The surface this antibody Fv covered was a patchwork: an acidic stretch of strand, a neighboring loop carrying an arginine and a tyrosine, and a little helix. It belonged to a DUF2004 domain-containing protein from a Verrucomicrobiaceae bacterium.

The target sequence was: MSRKKTEIIRKRTQTALDAIKSAHGTRGDEYGATLFVSHHLQEIPGEYWEEHCKTATPTPAQVLGLLELRSDFDDDDDDFSSFDFTLPGEATDYVLCVTINDDGEVEDISMES

The starting design was: VH: QVQLQQSGAELVKPGASVKISCKASGYTSTRIILNWVKQRPGKGLEWIGQIHLAFGITNYNGKFKGKATLTADKSSSTAYMQFSSLTSEDSAVYFCAREPAFKSLAMDYWGQGTTLTVSS VL: DIQMTQTTSSLSASLGDRVSISCRASQDINNYLNWYQQKPDGTVKLLIHYASELHSGVPSRFSGSGFGTDYSLTITNLEQEDIATYFCQQAGIYPLTFGAGTKLEIK

Numbering runs sequentially along each chain. Binder residues are marked VH or VL, and all others are the target's. Every structure and binding outcome here came from computation, and none was measured. Each round altered the best design so far, the incumbent.

We began by changing VH Ile32 to Tyr, in CDR-H1, where the isoleucine had no stable contact with the target. Computed binding went up, and this became the incumbent. The tyrosine made no stable contact either, but neighboring VH Arg31 gained a hydrogen bond to Thr99, so the effect may have come indirectly, through the loop's shape.

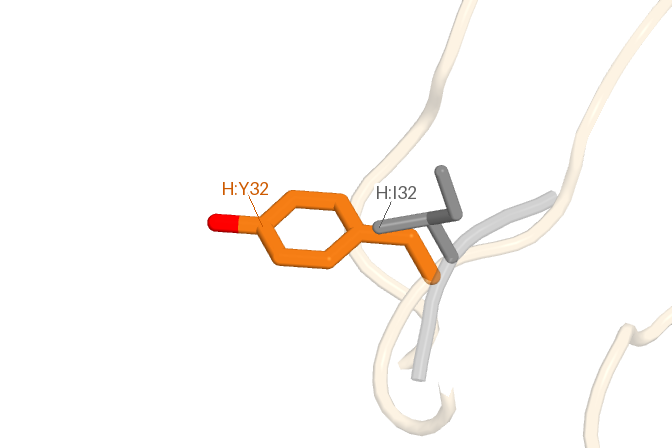
VH Ile32 to Tyr, with the old side chain gray and the new one orange; target residues, blue in these close-ups, are too distant to appear. In every panel, a dashed line is a polar contact in that particular model; only those that persist from model to model count as bonds in the text.

Round two changed VL Tyr94 to Phe. This CDR-L3 tyrosine lay against Arg27 and Glu30 and hydrogen-bonded to both. Predicted binding was reduced. Phenylalanine kept only the packing on Arg27, suggesting that the hydroxyl was what suited the ring to this charged loop.

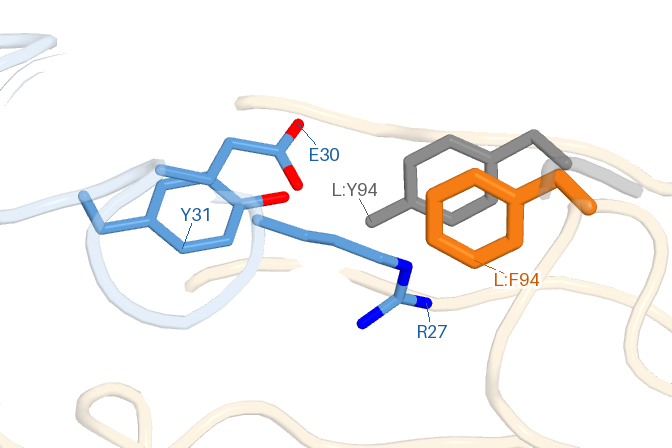
VL Tyr94 to Phe, with the target's Arg27, Glu30 and Tyr31.

Next came VH Arg31 to Asn, replacing a residue that formed salt bridges with Asp108 and Glu112 besides its bond to Thr99. Predicted binding was essentially unchanged, and the arginine stayed. Asparagine hydrogen-bonded to Asp108 and rested on Ser110, so a neutral polar group could apparently stand in for the salt bridges.

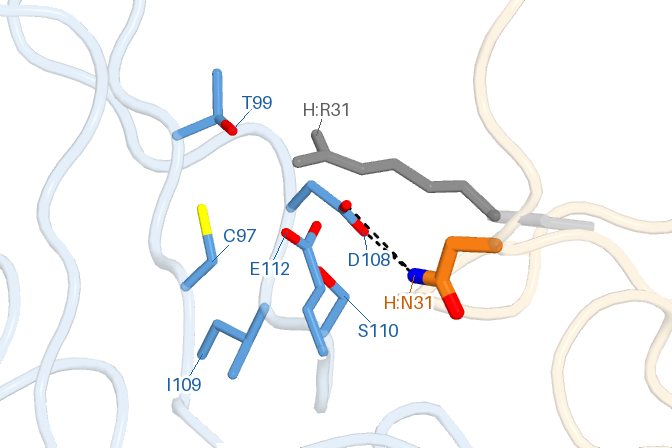
VH Arg31 to Asn, among target residues including Thr99, Asp108, Ser110 and Glu112.

Round four took VH Ala101 to Thr, in CDR-H3, where alanine only grazed Gly28 and Tyr31. The variant was level with the incumbent by the score and was not kept. Threonine leaned on Tyr31, but VH Ile57 lost its contact with that ring, perhaps making an even trade.

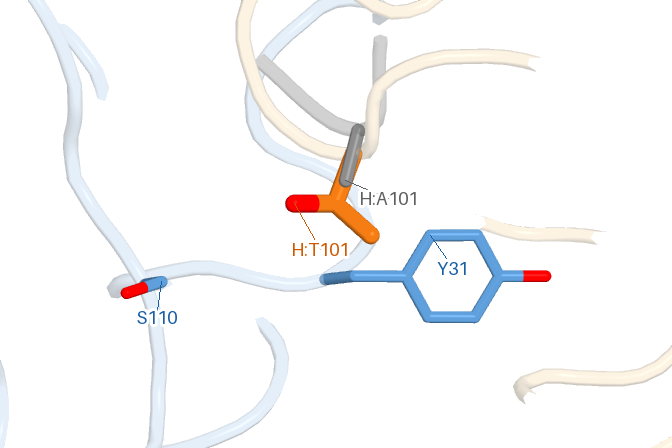
VH Ala101 to Thr, beside the target's Tyr31 and Ser110.

At the same lightly engaged position, we then changed VH Ala101 to Gln. This was computed to be favorable and was carried forward. Glutamine packed against Asp108 and hydrogen-bonded to it and to Ser110. Its longer arm probably delivered an amide to polar partners that alanine and threonine could not reach.

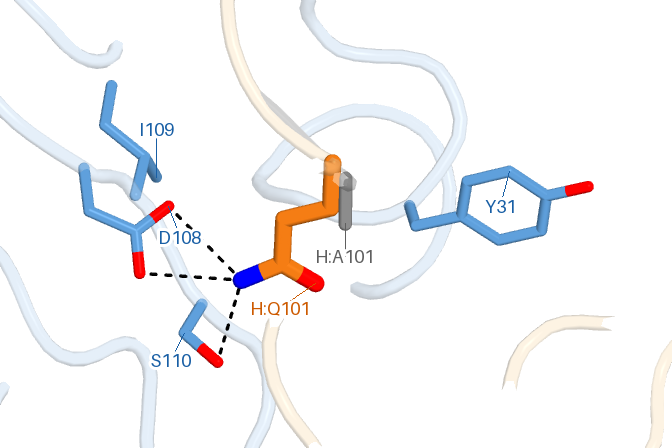
VH Ala101 to Gln, with the target's Tyr31, Asp108, Ile109 and Ser110.

Round six changed VH Ile33 to Met, at a CDR-H1 position that sat against Tyr31. Computed binding went down sharply. Methionine still met the ring, while VH Gln101 lost its packing on Asp108. The contacts hardly explained so large a drop, though a stiff, branched side chain may fit here better than a flexible one.

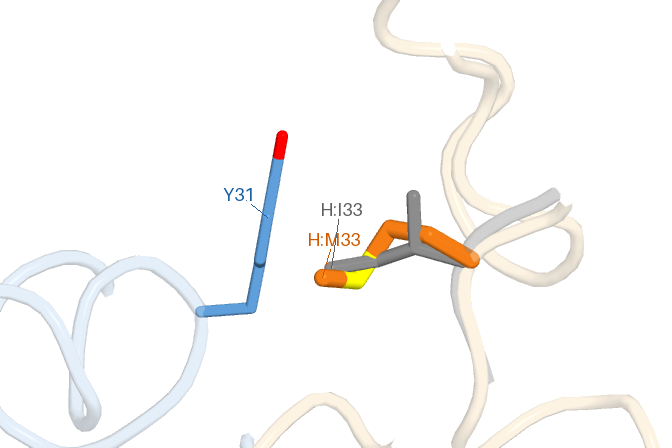
VH Ile33 to Met, next to the target's Tyr31.

We then paired VH Ile33 to Arg with VH Lys103 to Met. The isoleucine rested on Tyr31, and the CDR-H3 lysine shared a backbone-to-backbone hydrogen bond with Gly28. The pair was predicted to diminish binding severely. No reliable arrangement of the complex emerged, so there were no contacts to interpret, and neither change could be singled out.

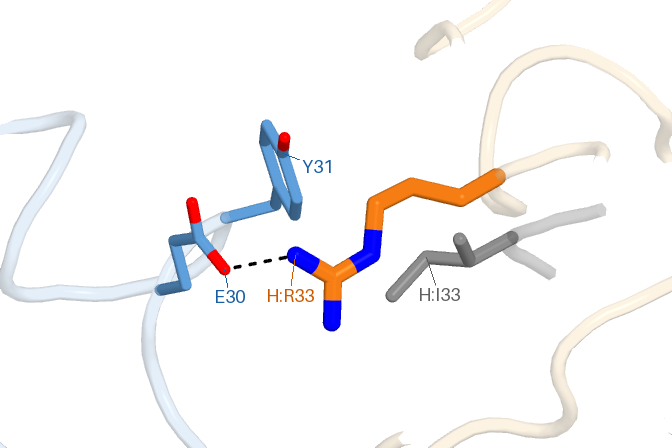
VH Ile33 to Arg, with the target's Glu30 and Tyr31.

Round eight changed only VH Lys103 to Leu, again at the residue bonded to Gly28. The variant was far inferior by the score. The backbone bond survived, although VH Phe55 slipped off Tyr31 and VH Gln101 no longer packed on Asp108. Lysine's positive charge may have helped near this acidic surface, even without a salt bridge.

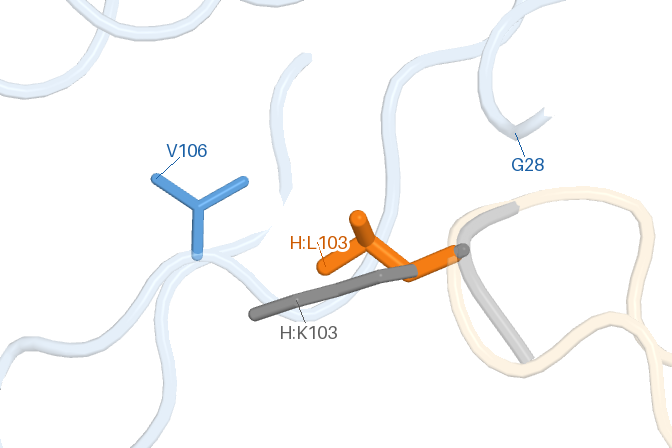
VH Lys103 to Leu, near the target's Gly28 and Val106.

Round nine combined VH Phe102 to Tyr with VL Glu53 to Lys. The phenylalanine lay along Val106, Glu107, Asp108 and Ile109, while the CDR-L2 glutamate had no lasting target contact. Predicted binding was improved, and both changes entered the incumbent. Tyrosine covered the same stretch, and the lysine stayed out of contact. A more polar ring or a charge reversal could each suit an acidic target, but their contributions were never separated.

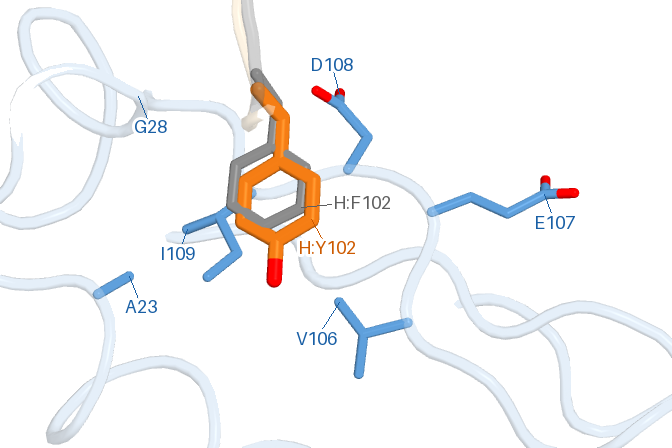
VH Phe102 to Tyr, with target residues including Val106, Glu107, Asp108 and Ile109.

We next changed VH Ala54 to Leu, in CDR-H2, where alanine did not consistently touch the target. This was computed to be strongly unfavorable. Leucine merely brushed Met111, which left the loss unexplained. Possibly the extra bulk strained the loop presenting VH Phe55 to Leu35 and Met111.

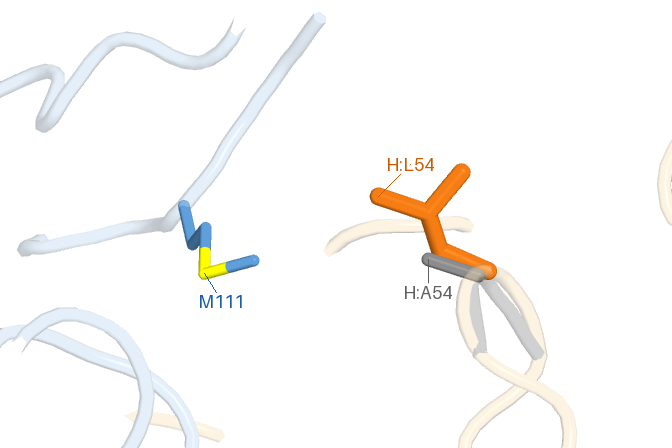
VH Ala54 to Leu, beside the target's Met111.

Round eleven joined VH Ala54 to Leu with VH Lys103 to Pro, altering the uninvolved alanine and the backbone partner of Gly28. Computed binding fell far below the incumbent's. Leucine now lay on Glu112, while proline, which has no backbone NH, lost the Gly28 bond and only skimmed Glu107. Since leucine alone had been so costly, proline's share was unclear.

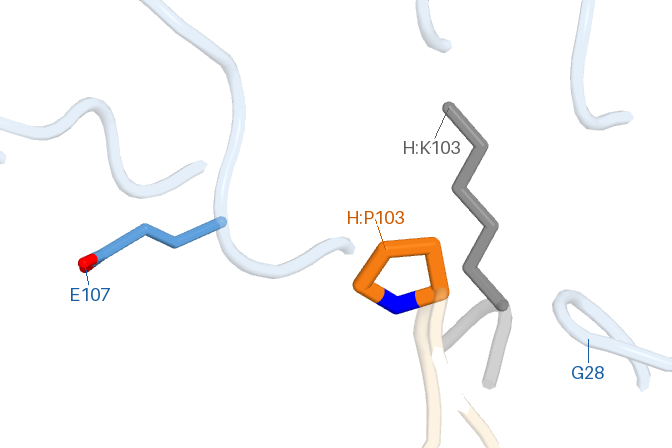
VH Lys103 to Pro, with the target's Gly28 and Glu107.

Then came VH Arg31 to Phe together with VH Leu105 to Asn. The arginine engaged Thr99, Asp108, Ser110 and Glu112, and the CDR-H3 leucine covered Arg27 and Gly28. Predicted binding was greatly reduced, and the complex could not be placed with confidence. An oily ring among carboxylates and the loss of leucine's packing were both plausible causes.

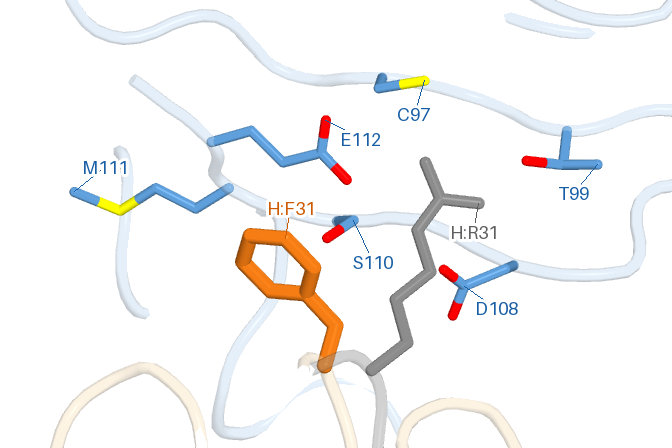
VH Arg31 to Phe, with the variant laid onto the earlier design's pose, near the target's Thr99, Asp108, Ser110 and Glu112.

Round thirteen changed VH Ile33 to Pro, revisiting the contact with Tyr31. This was predicted to diminish binding. Proline still touched the ring, and VH Gln50 and VH Asn59 gained hydrogen bonds to the target's loop. However, VH Arg31 lost its bond to Thr99 and VH Gln101 its bond to Asp108. As with methionine, touching Tyr31 seemed insufficient without isoleucine's particular shape.

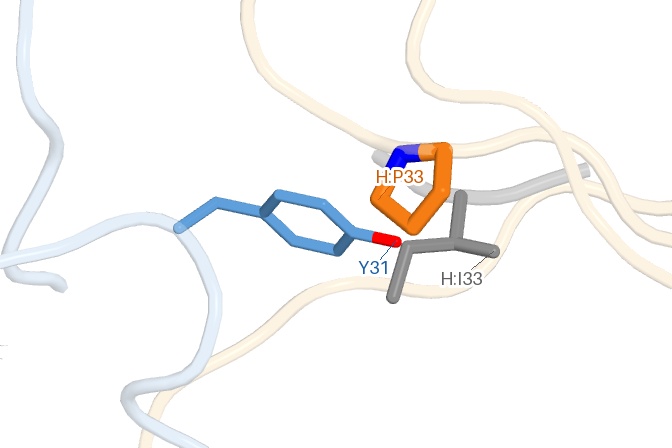
VH Ile33 to Pro, against the target's Tyr31.

We also tried VL Tyr32 to Trp with VL Ala91 to Leu. The CDR-L1 tyrosine had no regular target contact, and the CDR-L3 alanine hydrogen-bonded to Arg27 through its backbone. The pair was inferior by the score. That bond persisted and tryptophan found no steady partner, so the contacts offered no explanation, though the larger side chains may have crowded the binder's own loops.

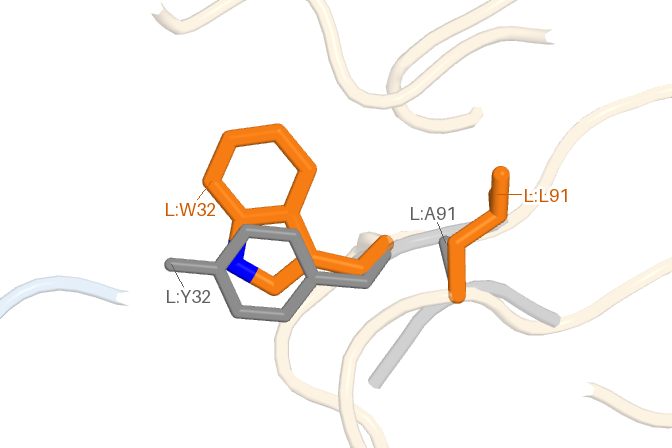
VL Ala91 to Leu and VL Tyr32 to Trp, with no target residue near enough to draw.

Round fifteen brought VH His52 to Leu and VH Ala54 to Leu, both in CDR-H2. The histidine sat against Tyr31, and the alanine was free of stable contacts. Computed binding went down steeply. The leucines met Tyr31 and Glu112 respectively, but VH Phe55 and VH Ile57 both came off Tyr31. The change at VH position 54 might have sufficed for the drop, leaving histidine's importance unsettled.

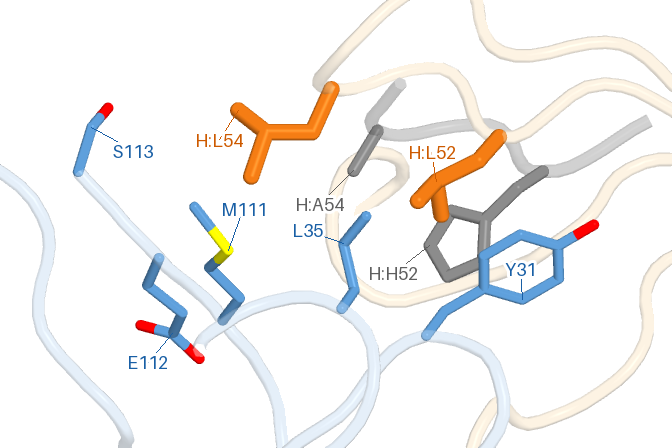
VH His52 to Leu and VH Ala54 to Leu, with target residues including Tyr31, Leu35, Met111 and Glu112.

The best design overall was therefore the incumbent from round nine, carrying VH Ile32 to Tyr, VH Ala101 to Gln, VH Phe102 to Tyr and VL Glu53 to Lys. Its predicted binding was greatly improved over the start, and its interface was modelled with confidence.

Its sequence was: VH: QVQLQQSGAELVKPGASVKISCKASGYTSTRYILNWVKQRPGKGLEWIGQIHLAFGITNYNGKFKGKATLTADKSSSTAYMQFSSLTSEDSAVYFCAREPQYKSLAMDYWGQGTTLTVSS VL: DIQMTQTTSSLSASLGDRVSISCRASQDINNYLNWYQQKPDGTVKLLIHYASKLHSGVPSRFSGSGFGTDYSLTITNLEQEDIATYFCQQAGIYPLTFGAGTKLEIK

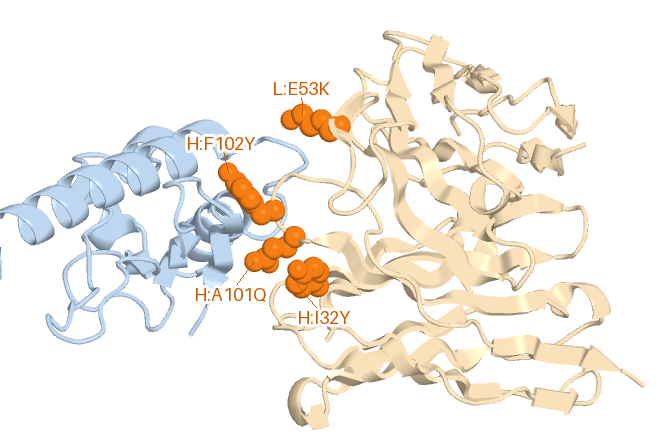
The whole final complex, with the target pale blue, the binder pale orange and side chains that differ from the start as orange spheres.

So what did this target want? Along the acidic strand, the predictions favored polar side chains with enough reach: VH Gln101 bonding to Asp108, Ser110 and the backbone of Ile109, and arginine or asparagine at VH position 31. Beside them, an aromatic ring at VH position 102 lay along Val106 through Ile109. Around Tyr31 they favored VH Ile33, with VH His52, VH Phe55 and VH Ile57 completing a largely nonpolar cover that extended to Leu35 and Met111.

At the loop from Arg27 to Glu30, the preferred design kept the hydroxyl of VL Tyr94, the packing of VH Leu105, and backbone bonds from VL Ala91 and VH Lys103. Away from direct contact, the predictions favored VH Tyr32 and, at least in company with VH Tyr102, VL Lys53. They argued against replacing VH Ile33, making VH Lys103 nonpolar, stripping the hydroxyl from VL Tyr94, enlarging VL Tyr32 and VL Ala91 together, or putting a bulky leucine in place of VH Ala54.